# Side-chain replacements in a minibinder against a DUF2802 domain protein

A surface that mixes exposed hydrocarbon with clustered charges poses a double problem: a binder must cover the nonpolar groups while compensating polar ones for the water they lose. The site studied here, on a DUF2802 domain-containing protein from unclassified Candidatus Rokubacteria, placed a largely hydrophobic helix beside helices rich in arginine.

Target sequence: MTRPGLYLIALAVLLSSGAAWGADTLGDRAAAIERASTEPDGMRVVLGHISRKLAIPVEKLRTEHQQIGLGWGDLFIAHRLAKETRLTVEQLAGELRSGRTWDEIARAHKVDPAPLIVEIQQSQDAIDRRAEDKSPNPMTLSGPGPGQPSASGLGGAGPQRRY

Starting minibinder, 84 residues: SLLEALFEALFEATWDILSDIFEDMFDAAMREEEARSDALGSGAFTEATYYAAVEEYNRWAKEFKREMREDFRRMRREVERALQ

The predicted pose of the binder on its target:
Amino acid sequence: MTRPGLYLIALAVLLSSGAAWGADTLGDRAAAIERASTEPDGMRVVLGHISRKLAIPVEKLRTEHQQIGLGWGDLFIAHRLAKETRLTVEQLAGELRSGRTWDEIARAHKVDPAPLIVEIQQSQDAIDRRAEDKSPNPMTLSGPGPGQPSASGLGGAGPQRRY
Amino acid sequence: SLLEALFEALFEATWDILSDIFEDMFDAAMREEEARSDALGSGAFTEATYYAAVEEYNRWAKEFKREMREDFRRMRREVERALQ
């Protein structure tokens, strides 16, 4: 599949997409991601997801987790808000520690939390699927289910590459 | 320009969709590698090999996104010529 072919597929998906929204809070999404990180093998799945979603090296996220003291869910939201604002993750962590909720912080800096909650919910769902799939697919003994590709590539992410 | 703003918006939207597809493909590949390692009892799939794969994904994705941005800029110029 060439890049232009992928662009056409993405445009077709975009043109057929509908709007979605969540009804909870950013804090609820952070707590859910944090809970996922405490499951067996959960930190691997959560950290790997956040690293890929944010395009941030795993080592940098580990350093920030240790030095700033944010949990993995809070760190994810802090980076997403930093992308939407002129604030650093450290400054956002400071606001959180002052007793403000993520929703209050977002609104104070002109960021609507609703679409961000939807985006983080999608990440939470992806994380939960990966953690649940730790064991072989016992429910689908005859192969992968719909929407779960049967790729067998090594190391190389994205479109299949020879390893 | 208006066309420039349009193509930037299309680029960002396209990347959001493609990155989700790429994430799903990466996860499927990692599940397959883990299942193979478990079935063979080989120990080939470890937390360290997983994080190495994540870092390789990040390098690949960064390059893909850069090339995609160049492709969108070229497409914008082609449309500009067609509208002259």

All structures and outcomes were computed, and none was measured in the laboratory. Each mutant was made from the best design so far and compared with it, and only improvements were carried forward. Replacements always refer to the binder, which met the target with two helices.

## 1. D20N

Binder D20, in the first helix, formed a salt bridge with target K53. Predicted affinity rose with asparagine, and the replacement was kept. N20 hydrogen-bonded to target K53 and Q122 in a shifted pose, suggesting that an amide, both donor and acceptor, suited these neighbours.

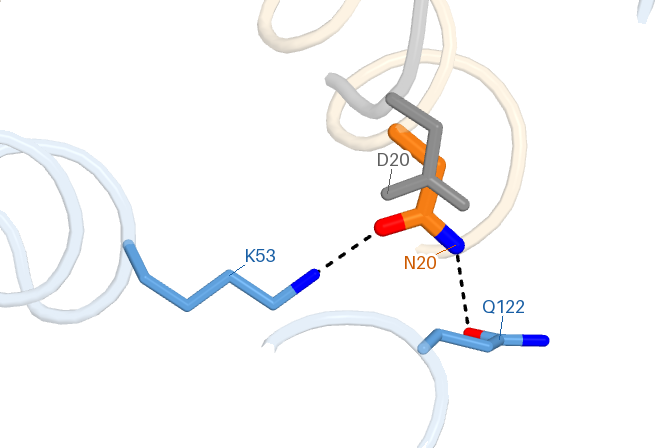
D20N is shown with the old side chain gray, the new one orange, and target K53 and Q122 blue. In every panel, a dashed line is a polar contact in that particular model; only those that persist from model to model count as bonds in the text.

## 2. E47R/F64Q

In the second helix, binder E47 lay against target R44, and F64 against target R3 and L6. The pair was predicted to be tolerated. R47 bridged to target D41, while Q64 had no steady partner and the binder's D71 lost its salt bridge to target R3. Gains and losses may have cancelled.

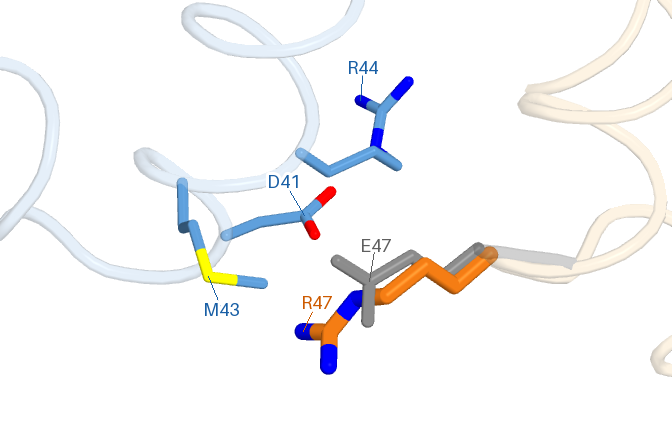
E47R is shown near target D41, M43 and R44, with the old binder laid onto the new pose.

## 3. M25E

Binder M25, in the first helix, rested on target L154. Glutamate left predicted affinity about the same. It only grazed target P149, so the methionine contact was probably dispensable.

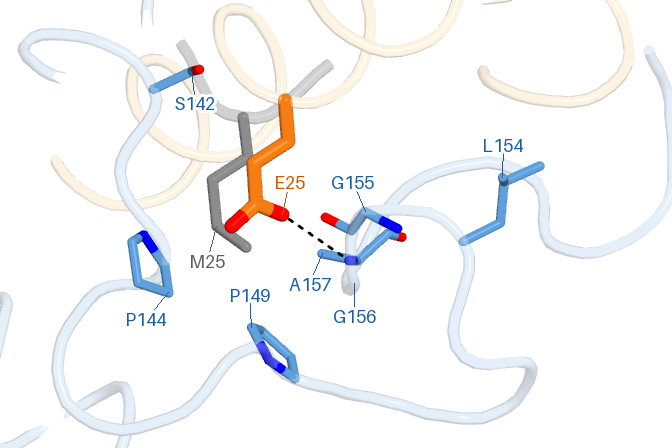
M25E appears with target P144, P149 and L154.

## 4. E23N

Binder E23, in the first helix, lay along target R52 and formed a salt bridge with it. The mutant was a better predicted binder, and E23N joined D20N. N23 hydrogen-bonded to R52 as the pose shifted. A neutral partner may have sufficed because binder D27 also paired with that arginine.

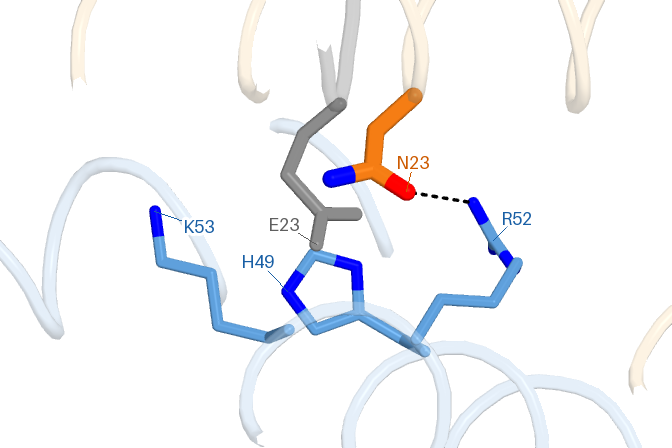
E23N is shown beside target H49, R52 and K53.

## 5. K65W

Binder K65, in the second helix, had no steady target contact. Tryptophan was predicted to be tolerated. It found no partner either, consistent with a position outside the interface.

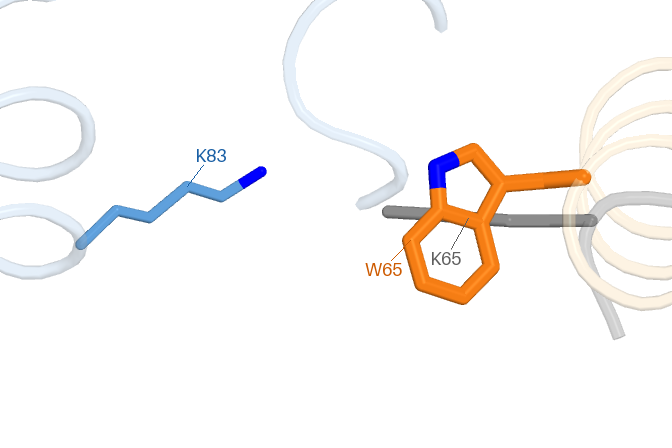
K65W is drawn with target K83.

## 6. Y51D

Binder Y51, in the second helix, nestled against target R44, L47 and V58. Predicted affinity fell sharply with aspartate. D51 still touched V58 and gained a salt bridge to target R62, which apparently could not make up for the ring's broad nonpolar contact.

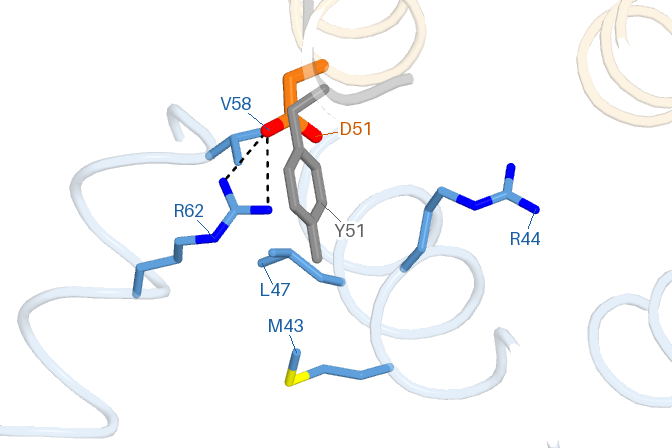
Y51D is shown among target R44, L47, V58 and R62.

## 7. D27W/R31E

In the first helix, binder D27 paired with target R52, while R31 only brushed target R130. The mutant was predicted to bind far worse, and no reliable pose emerged. Exchanging an acid for a bulky ring among arginines was a plausible cause, although the two effects were not separated.

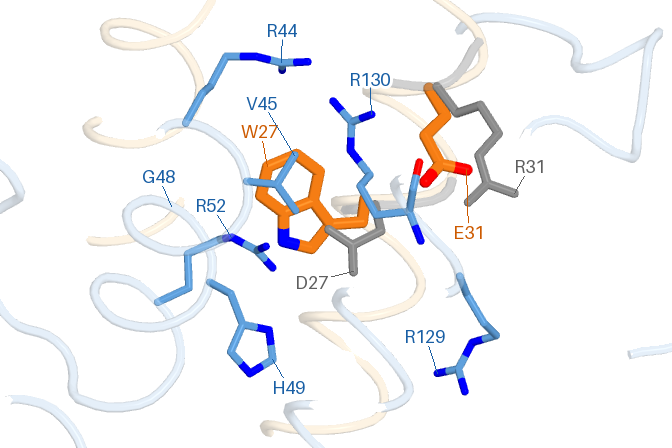
D27W/R31E is laid onto the earlier pose near target R52, R129 and R130.

## 8. A35S

Binder A35, in the first helix, touched target P138. The serine mutant was predicted to bind about equally well. S35 made no lasting contact, suggesting that the proline contact mattered little.

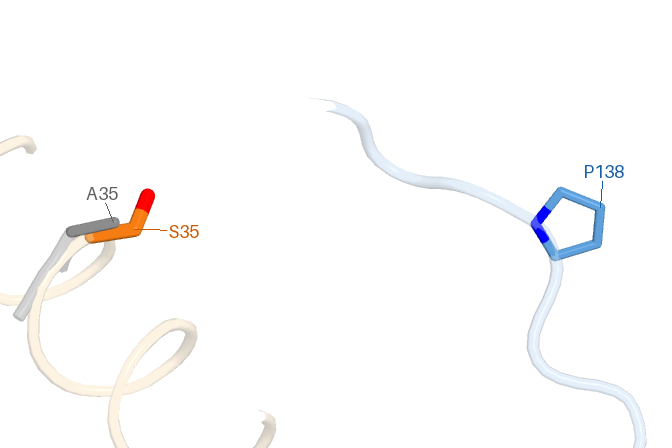
A35S appears beside target P138.

## 9. R36H

The binder's next residue, R36, lacked a steady target partner. Predicted affinity was essentially unchanged with histidine. H36 also stayed unengaged, so the charge here seemed unimportant.

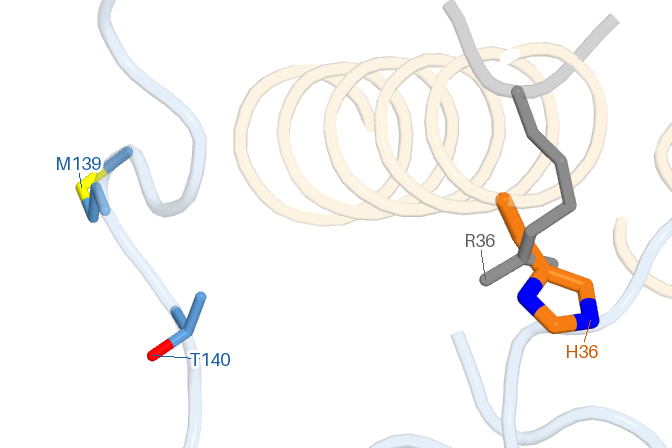
R36H is drawn with target M139 and T140.

## 10. A13I/Y50K

Binder A13, in the first helix, had no steady contact, whereas Y50, in the second, covered target R44 and G48. The pair was predicted to be severely damaging, and the binder could not be placed with confidence. Lysine removed a ring and put positive charge near R44, a likely penalty, but isoleucine may have contributed.

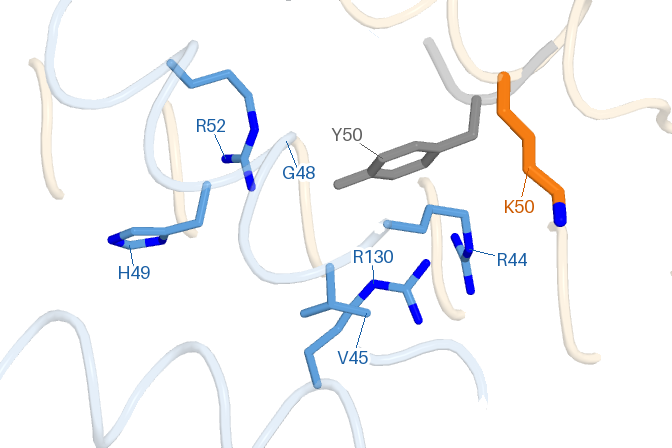
Y50K is laid onto the earlier pose near target R44, G48 and R52.

## 11. L10M/F26I

In the first helix, binder L10 had no regular target partner, and F26 leaned on target R52. This mutant was a far poorer predicted binder. M10 remained unengaged and I26 still touched R52 in a shifted pose. A branched chain may have matched arginine less well than a flat ring, although F26I was not tested alone.

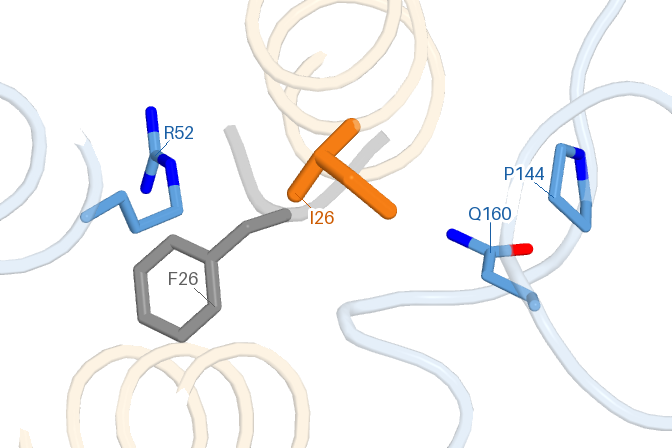
F26I is shown with target R52, P144 and Q160.

## 12. E55L

Binder E55, in the second helix, hydrogen-bonded to the backbone of target V58. With leucine, predicted affinity fell. L55 held no steady contact, and its inability to accept that hydrogen bond probably explained the loss.

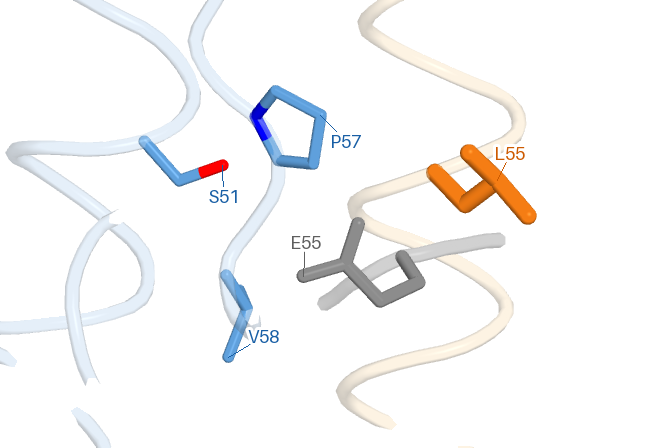
E55L appears near target S51, P57 and V58.

## 13. A53L

Binder A53, in the second helix, scarcely reached target P144. Leucine was predicted to be tolerated. It settled against target A151, a contact perhaps too peripheral to help.

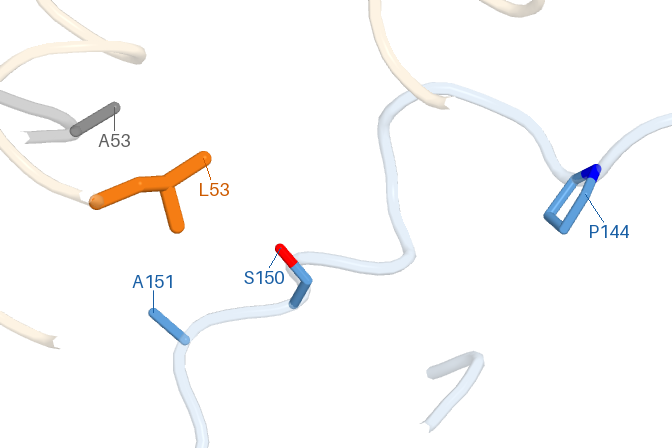
A53L is drawn with target P144, S150 and A151.

## 14. L18A

Binder L18, in the first helix, sat against target Y7. Shortening it made little difference to predicted affinity. A18 touched target L6, while binder A13 and T14 gained contacts with target L14 and A10, respectively. This repacking may have offset the lost bulk.

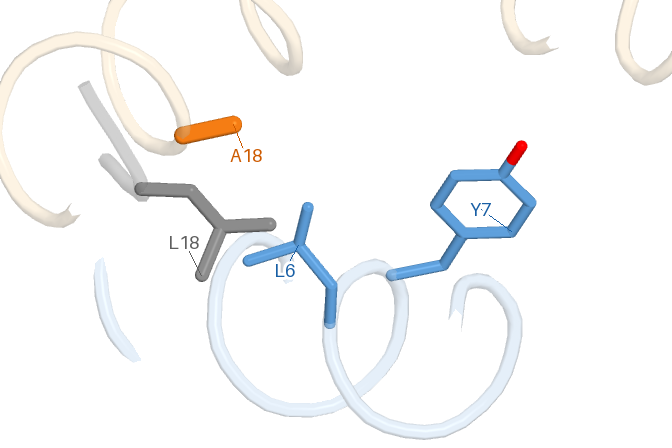
L18A is shown beside target L6 and Y7.

## 15. E32W

Binder E32, in the first helix, contacted target T140. The mutant was neither a better nor a poorer predicted binder. W32 lay against target L141 and Q148, but covering this outlying stretch apparently brought no net gain.

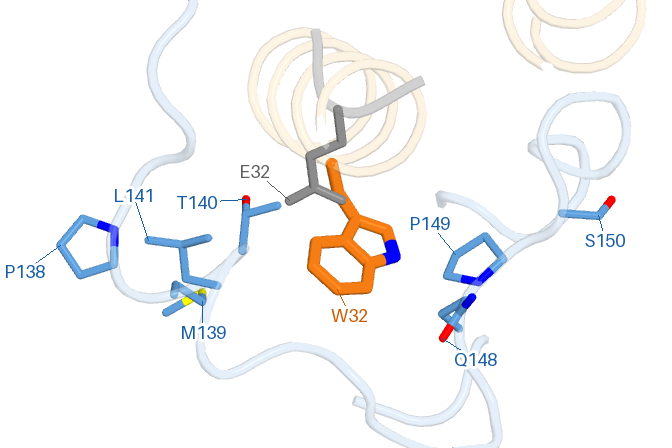
E32W appears among target T140, L141 and Q148.

## 16. D27K

Binder D27, the salt-bridge partner of target R52, was now replaced alone. Predicted affinity fell steeply, and no dependable pose was found. Lysine presumably turned attraction into repulsion within the target's arginine cluster.

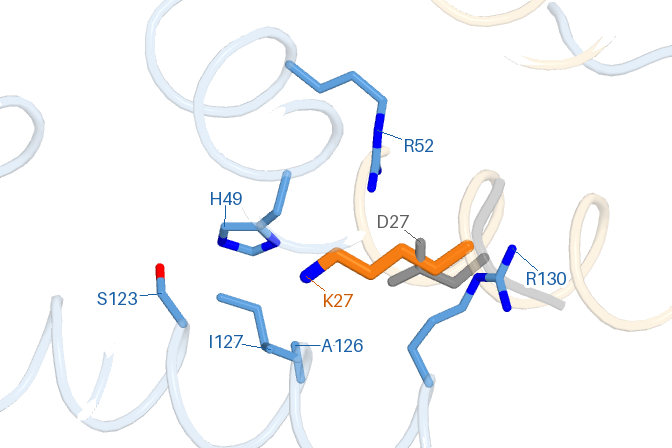
D27K is laid onto the earlier pose near target H49, R52 and R130.

## 17. N23H/D27E

Binder N23 and D27 both engaged target R52, by a hydrogen bond and a salt bridge, respectively. The pair was predicted to be advantageous and was carried forward. In a shifted pose, H23 hydrogen-bonded to target H49, R52 and the backbone of A126, and fitted against H49, A126 and I127. Binder E27 formed salt bridges with target R52 and R130 and touched V45. The larger side chains probably tied these parts of the site together, though neither could be credited alone.

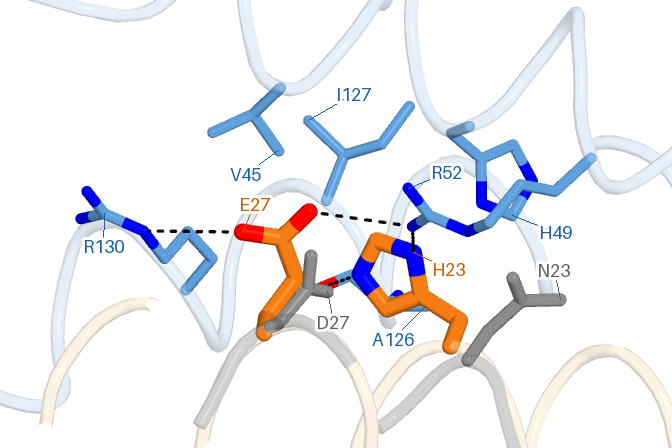
N23H/D27E is shown with target V45, H49, R52, A126, I127 and R130.

## 18. A13V/F26E

Binder A13 now touched target L14, and F26 lay against target R52 and L154. The mutant was predicted to bind far worse. V13 kept its contact, while E26 retained only R52, without a salt bridge, and binder H23 lost its bond to the target's A126 backbone. Loss of the ring again offered an explanation, but an effect of valine could not be excluded.

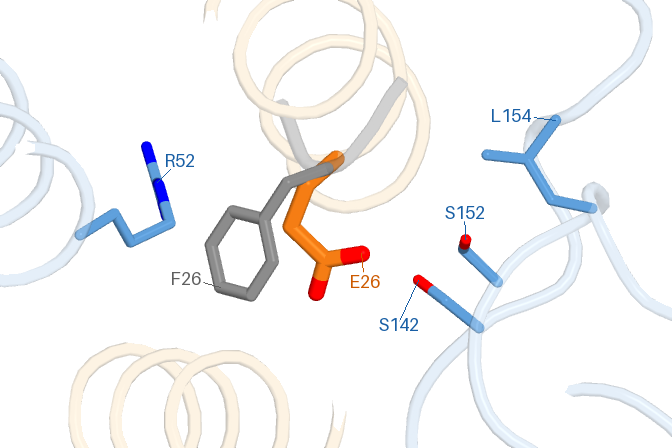
F26E appears near target R52, S152 and L154.

## The best design and what the predictions favored

Mutant 17 was the best overall. It differed from the start by D20N/E23H/D27E and was a far better predicted binder, with a confidently modelled interface.

Final sequence: SLLEALFEALFEATWDILSNIFHDMFEAAMREEEARSDALGSGAFTEATYYAAVEEYNRWAKEFKREMREDFRRMRREVERALQ

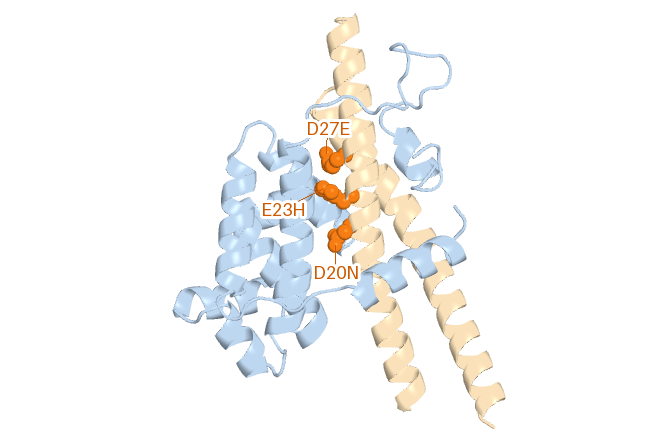
The final complex is shown with the target pale blue, the binder pale orange and the changed side chains as orange spheres.

The predictions favored an acid at binder position 27, facing target R52 and R130, supported by hydrogen-bonding side chains in place of acids at binder positions 20 and 23. The best combination was N20, H23 and E27. They also favored tyrosine at position 51, against target R44, L47 and V58, and a hydrogen-bond acceptor at 55 for the target backbone. Rings at binder positions 26 and 50 appeared important, although that evidence came only from double mutants.

Binder positions 18, 25, 32, 35, 36, 53 and 65, and 47 and 64 together, accepted the replacements tried without predicted benefit. The changes to avoid, by these predictions, were positive charge at 27, a small acid at 51, a nonpolar side chain at 55 and, less certainly, removal of the rings at 26 and 50 that lay against the target's arginines.